Client: What surface of the target does this nanobody cover?

Consultant: A mostly helical face of a FeoC-type helix-turn-helix transcriptional regulator from Pseudomonadota, where hydrophobic side chains lie beside lysine and arginine. The structures and binding effects are all predictions and may be mistaken.

Client: Here is the target: MIMSDLTSHLRSQGRAALRDLSYRFDTDPEALRGMLELLERKGRVRKLPGGTPCSGCSSCDPVAIELYEWVD

And the starting nanobody: EVQLVESGGGLVQPGGSLRLSCAASGFTLSNYYNSWVRQAPGKGLEWIGTIDDDGDTYYNPSLKSLVTISRDNSKNTLYLQMNSLRAEDTATYYCAAEFLAGSRSDGPNVAYWGQGTTVTVSS

In silico complex, binder last:
Amino acid sequence: MIMSDLTSHLRSQGRAALRDLSYRFDTDPEALRGMLELLERKGRVRKLPGGTPCSGCSSCDPVAIELYEWVD
Amino acid sequence: EVQLVESGGGLVQPGGSLRLSCAASGFTLSNYYNSWVRQAPGKGLEWIGTIDDDGDTYYNPSLKSLVTISRDNSKNTLYLQMNSLRAEDTATYYCAAEFLAGSRSDGPNVAYWGQGTTVTVSS
């Protein structure tokens, strides 16, 4: 998958969790973070603030709670 | 007419280095994101890295120490320098030019692809 696939998906969904992106594109979360870094620097997406919604859950997967939002 | 043509692939010994080229015609590379991806036999596409329109580079963290992407705008050519090659780096390597997202109305993403060049790392 390439940058255009990622941007098309995020534009259409508005936001996505890193885990869902990794599953959808069959791509390592670390590689996706690299691609998302580019998009953040270009102002196309933003990483939503920390303060994970899973505060009462001891088994939360960190990639499931990293959220990125498309910036119009 | 738009074309991307990769070259420079071939057989290389483990530990060796190789530089791949991707010559563009019919459009200007620096108006797009330019990416390298690869596909090992029986595997999916793996993103190697991207150089943006300003010349800043972004890499797959697992490959960052082994590869360098550069672009010569006067030759409209994208390069991939690979060092310390291993058998697992055997793959077909593709270049792509990708349209900047976020400013387009309802049109599809535009991506131009090369045909690929094969790199084999074997003693």

Consultant: Numbering is sequential along each chain, not by an antibody scheme. Mutations are always in the binder, and the partners they touch are in the target. Each trial builds on the best design so far, the baseline.

Client: Take D52Y+E98L+A111G. In CDR2, D52 salt-bridges K42; in CDR3, E98 lies against I2 and M3 and hydrogen-bonds the M3 and S4 backbone, while A111 grazes I2 and S4. Can this be regarded as beneficial?

Consultant: No, it is predicted to be highly detrimental. No reliable bound arrangement emerges. Losing both acidic contacts may be responsible.

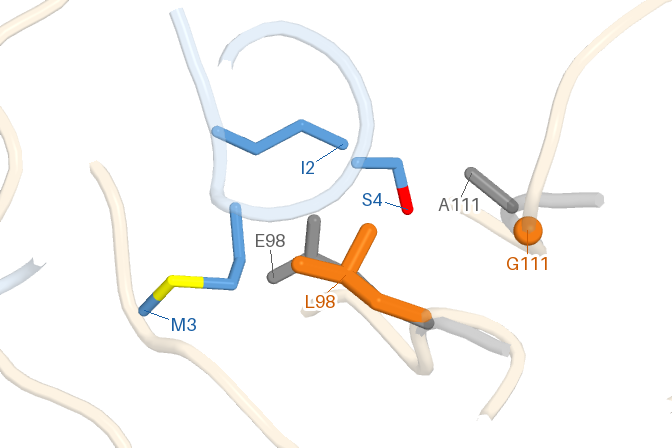
E98L+A111G laid onto the earlier pose near I2, M3 and S4, with old side chains gray, new ones orange and target residues blue. Here and below, any dashes link polar atoms that lie close in one sampled model; some don't hold up in repeat predictions, and the text doesn't count them.

Client: Is N31S+F99H+A111V an improvement? Neither N31 in CDR1 nor F99 in CDR3 has a lasting contact, and A111 only brushes the target.

Consultant: Yes, a predicted improvement, and the new baseline. V111 rests against I2, while S31 and H99 still lack partners. Added hydrophobic contact plausibly helps, though no mutation is isolated.

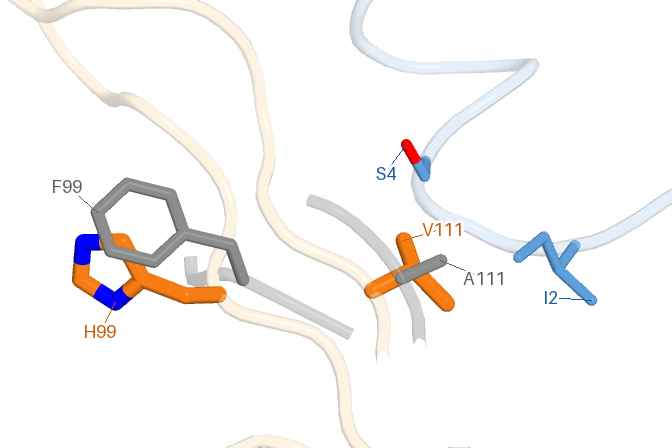
A111V and F99H with target I2 and S4.

Client: What does D52Y+Y58D do to binding? D52 pairs with K42, and Y58 in CDR2 covers E37, L38 and R41.

Consultant: It greatly weakens predicted binding. Y52 meets L38, and D58 just skims G34. Giving up the salt bridge is a likely cost.

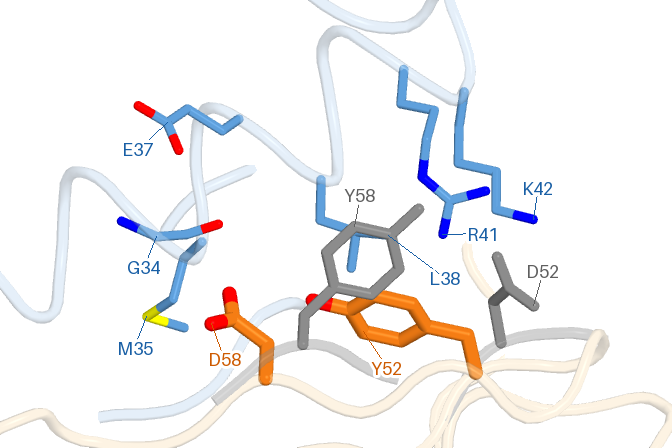
D52Y+Y58D with target G34, E37, L38, R41 and K42.

Client: Can Y58S alone, taking that ring off E37, L38 and R41, count as beneficial?

Consultant: Yes, it is modelled as beneficial and is kept. S58 hydrogen-bonds the G34 backbone and retains L38, which binder D56 now touches too. A small side chain may let CDR2 settle closer to the helix.

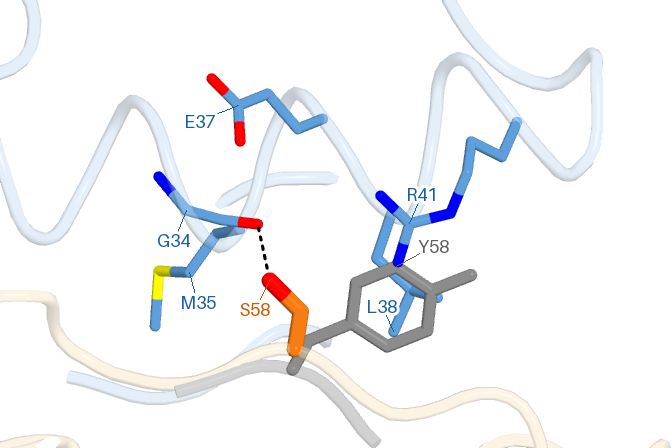
Y58S with target G34, E37, L38 and R41.

Client: T50 in CDR2 now touches M3 and L38. Does T50N improve on the baseline?

Consultant: No, it's a large predicted step backward. N50 keeps only L38, and binder D56 and T57 lose their bonds to R41. A polar amide probably suits this hydrophobic spot poorly.

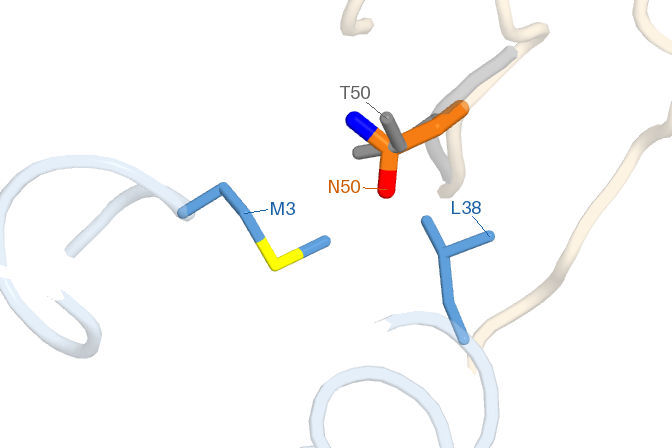
T50N with target M3 and L38.

Client: G102 in CDR3 skims R44, W70, V71 and D72. What does G102E do?

Consultant: Nothing notable; predicted binding holds steady, so glycine stays. E102 leans on R44 without forming a salt bridge.

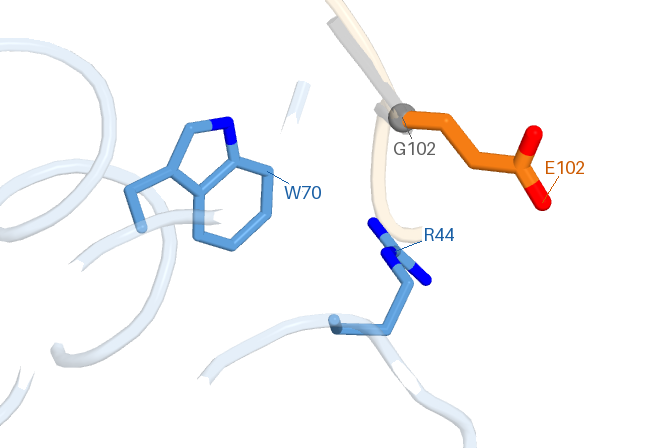
G102E with target R44 and W70.

Client: Is L100D+G107Y+N109Y in CDR3 beneficial? L100 sits against M3 and S4, G107 grazes R11, and N109 hydrogen-bonds S4, T7 and R11.

Consultant: No, it is expected to be detrimental. D100 salt-bridges R44, but neither tyrosine finds a steady partner. The bridge apparently cannot repay the lost packing and hydrogen bonds.

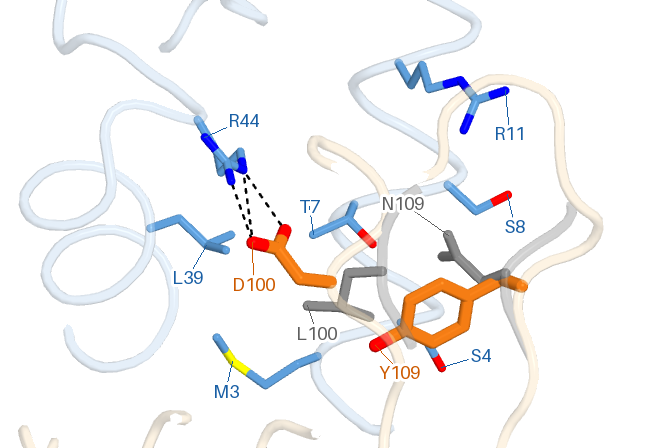
L100D and N109Y with target M3, S4, T7, R11 and R44.

Client: Is D53Q+G102K an improvement? D53 in CDR2 salt-bridges K42, while G102 hardly reaches R44 and W70.

Consultant: Yes, a computed improvement, and both carry forward. Q53 hydrogen-bonds K42. K102 lies against R44 despite their like charges, and its backbone bonds to W70. That bond may help, but either mutation could be responsible.

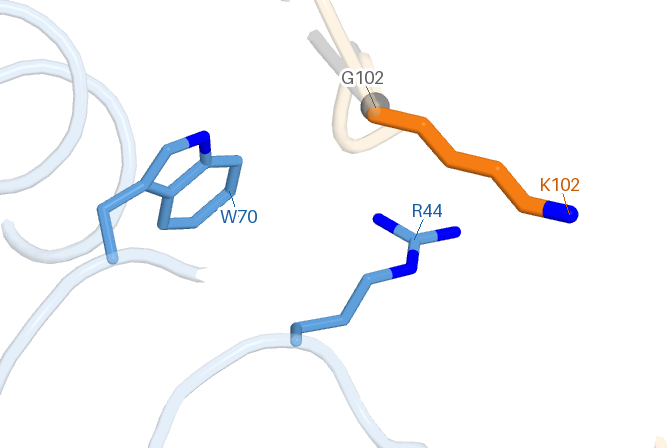
G102K with target R44 and W70.

Client: Y33 in CDR1 now contacts M3 and K42. What does Y33W do?

Consultant: Predicted binding holds steady, and tyrosine stays. W33 covers L38, L39 and K42, but binder Q53 loses K42, and binder D56 swaps its salt bridge from R41 to K42. Gains and losses may cancel.

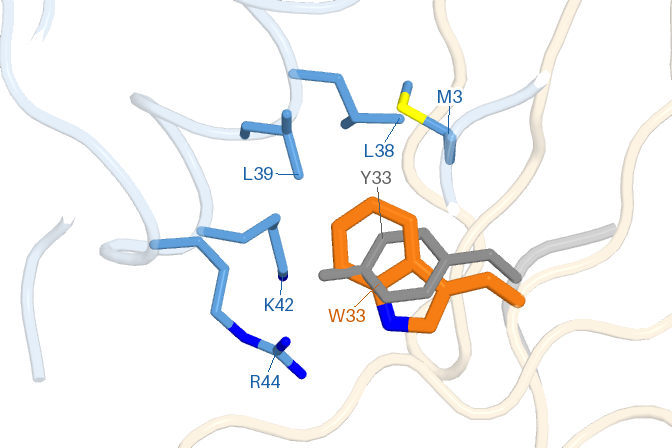
Y33W with target M3, L38, L39 and K42.

Client: Can D52E+L100I be called beneficial? D52 touches L38 and pairs with K42; L100 touches M3 and S4, its backbone bonding to R44.

Consultant: No, it is predicted to be detrimental. E52 bridges both R41 and K42, and I100 trades S4 for T7. Binder Q53 and T57 lose hydrogen bonds, so the altered shapes may unsettle nearby contacts.

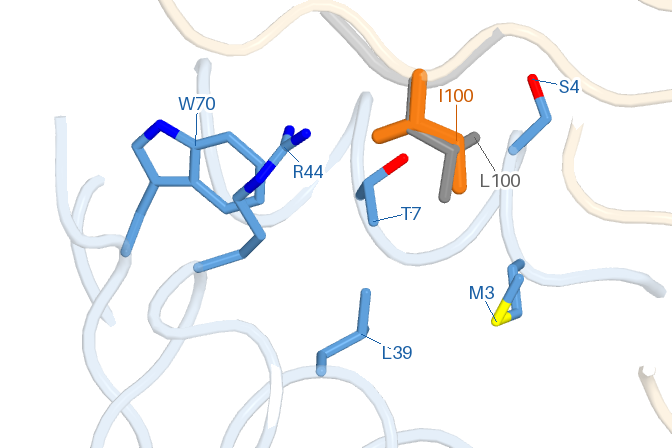
L100I with target M3, S4, T7 and R44.

Client: E98 rests on I2 and M3 and bonds to the M3 and S4 backbone. Is E98D an improvement?

Consultant: No, a major step backward in the predictions. D98 scarcely reaches those residues. The charge is unchanged, so glutamate's length seems necessary to reach the backbone at the start of this helix.

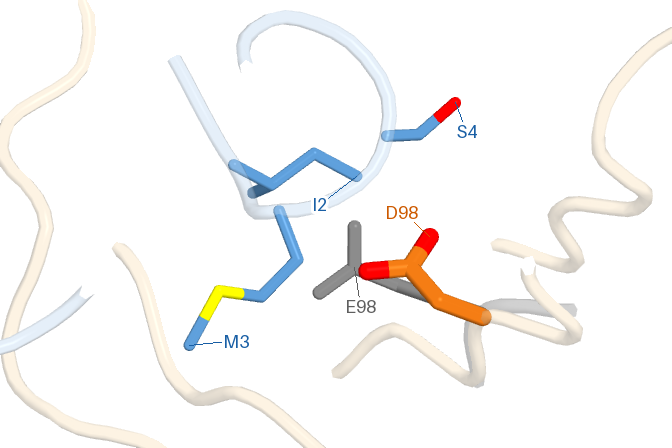
E98D with target I2, M3 and S4.

Client: What does D52S+L100I+N109V do? D52 pairs with K42, L100 meets M3, S4 and R44, and N109 bonds to S4, T7 and R11.

Consultant: It weakens modelled binding. S52 touches K42 without a salt bridge, I100 adds T7 but loses its backbone bond, and V109 merely brushes S4 and S8. Lost polar contacts probably outweigh the extra packing.

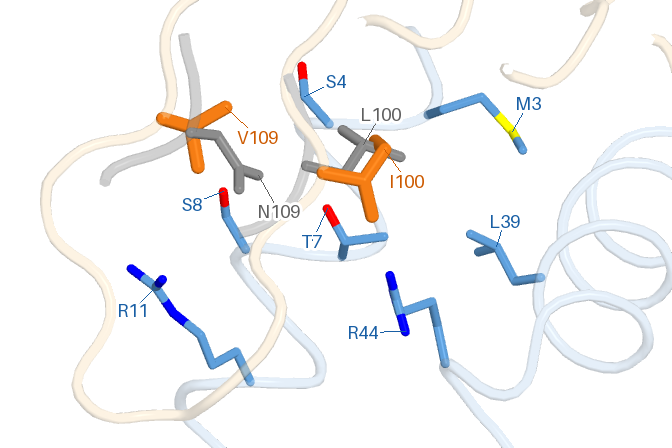
L100I and N109V with target M3, S4, T7, S8 and R11.

Client: Q53 hydrogen-bonds K42, and V111 sits against I2. Is Q53D+V111S beneficial?

Consultant: No, it is computed to be detrimental. D53 regains its salt bridge, and S111 leaves I2 to hydrogen-bond S4. Hydrophobic contact with I2 may matter more, though losing glutamine could also hurt.

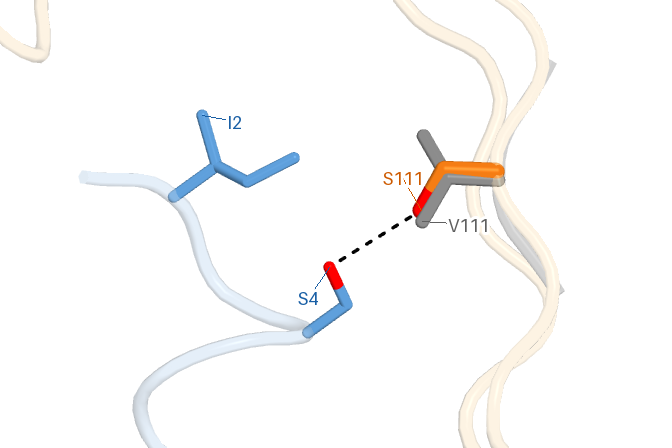
V111S with target I2 and S4.

Client: Does D54I+T57I+R104N improve on the baseline? In CDR2, D54 salt-bridges K42 and T57's backbone bonds to R41; R104 in CDR3 grazes R11.

Consultant: No, it's predicted to be on par and isn't kept. I54 loses contact, I57 preserves the backbone bond, and N104 remains marginal. The D54 bridge looks dispensable, perhaps because binder D52 also pairs with K42.

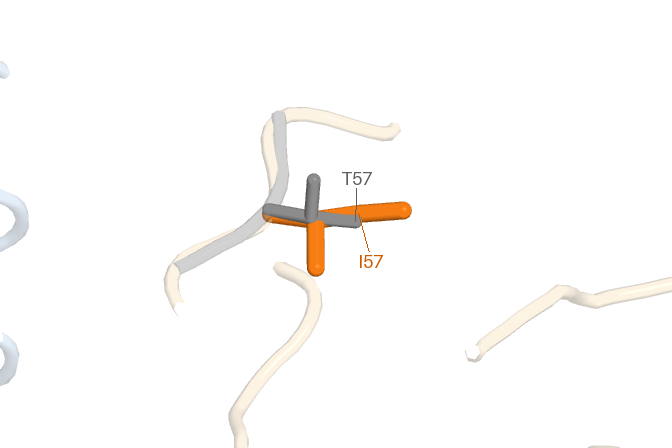
T57I, with no target residue near enough to draw.

Client: What does T50I+L100F do? T50 now touches only L38, and L100 meets M3, S4 and R44.

Consultant: It weakens expected binding. I50 adds M3, and F100 adds T7 and L39 but loses the backbone bond to R44. Extra bulk may displace neighbours, as binder W47 and Q53 also lose contacts.

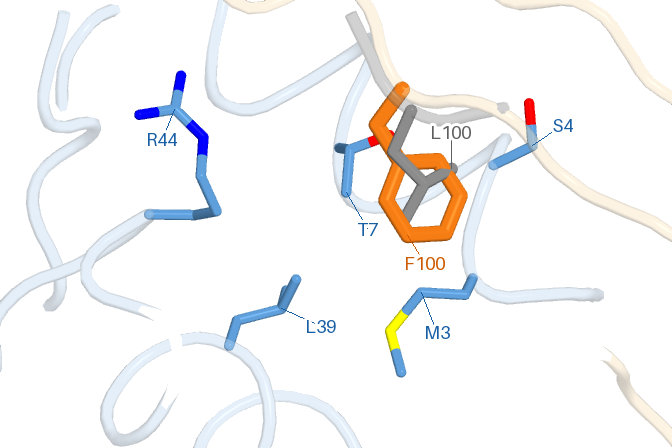
L100F with target M3, S4, T7, L39 and R44.

Client: Can E98D+L100I+K102E be regarded as beneficial? E98 holds the M3 and S4 backbone, L100 lies against both, and K102 contacts R44 and W70.

Consultant: No, it is predicted to be strongly detrimental. D98 bonds to the backbone of S4 but not M3, I100 gains T7, and E102's backbone bonds to R44 instead of W70. E98D, damaging by itself, could be explanation enough.

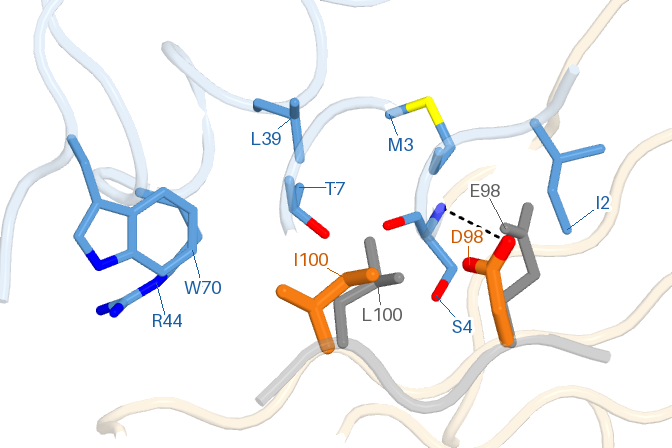
E98D and L100I with target I2, M3, S4, T7 and R44.

Client: Is E98V+L100I+N109D an improvement? E98 and L100 both engage M3 and S4, and N109 bonds to S4, T7 and R11.

Consultant: No, it's a modelled step backward. V98 only skims S4, I100 shifts to T7 and W70, and D109 salt-bridges R11 while keeping S4 and T7. Valine's side chain cannot hydrogen-bond, which likely contributes.

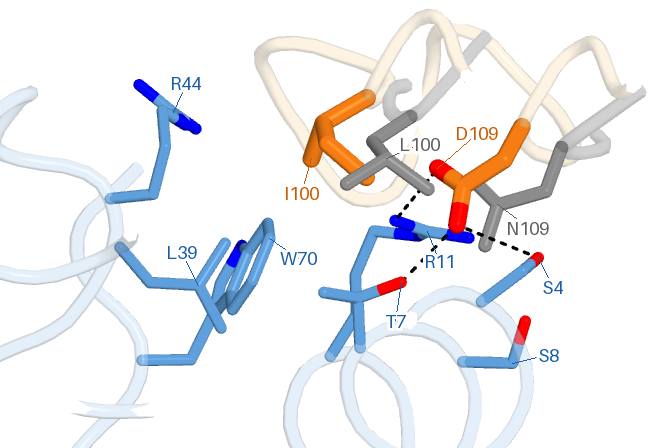
L100I and N109D with target S4, T7, R11 and W70.

Client: What does S35H+Y59S do? S35 in CDR1 lightly brushes M3, as Y59 in CDR2 does G34.

Consultant: It sharply weakens predicted binding. H35 presses against M3 and S59 has no steady partner, while binder Q53 and N109 lose bonds to K42 and S4, respectively. The contacts don't readily explain so large a drop.

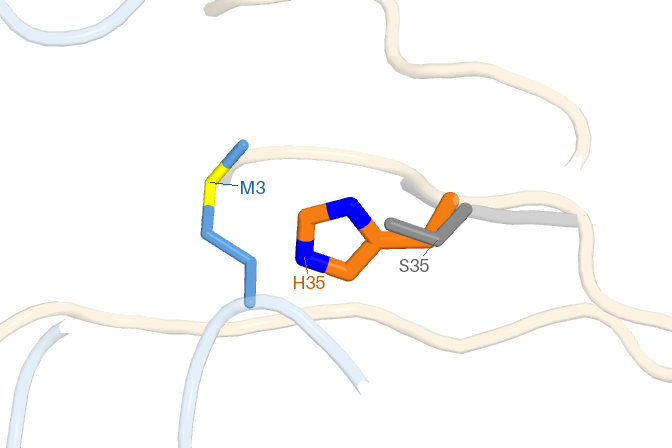
S35H with target M3.

Client: Which design comes out best overall?

Consultant: The one carrying N31S+D53Q+Y58S+F99H+G102K+A111V, predicted to bind far better than the start, with a confidently modelled interface.

Its sequence is: EVQLVESGGGLVQPGGSLRLSCAASGFTLSSYYNSWVRQAPGKGLEWIGTIDQDGDTSYNPSLKSLVTISRDNSKNTLYLQMNSLRAEDTATYYCAAEHLAKSRSDGPNVVYWGQGTTVTVSS

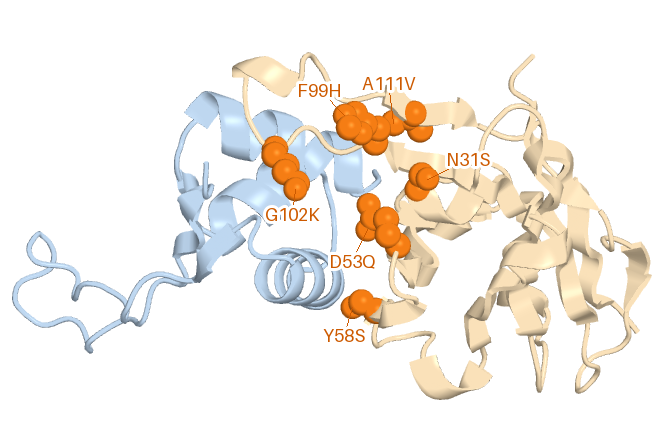
The final complex, target pale blue and binder pale orange, with side chains that differ from the start as orange spheres.

Client: So what does this target want from a binder?

Consultant: Around target I2, M3 and S4, the predictions favor glutamate at binder position 98, long enough to reach the backbone, with hydrophobic V111 and W113 against I2. They also favor keeping binder L100 and the hydrogen-bonding N109, although those change only alongside other mutations.

Along the target helix from G34 to K42, they favor a small serine at binder position 58, threonine at 50 beside L38, and aspartate at 52 paired with K42. Binder Y33 and framework W47 supply aromatic packing, while Q53 and D56 bond to target K42 and R41. Binder positions 54, 57, 102 and 104 appear more tolerant.

The predictions argue against shortening E98, putting an amide at 50, or combining S35H+Y59S. An extra salt bridge or a bulkier side chain is not expected to help when it costs established hydrogen bonds and packing.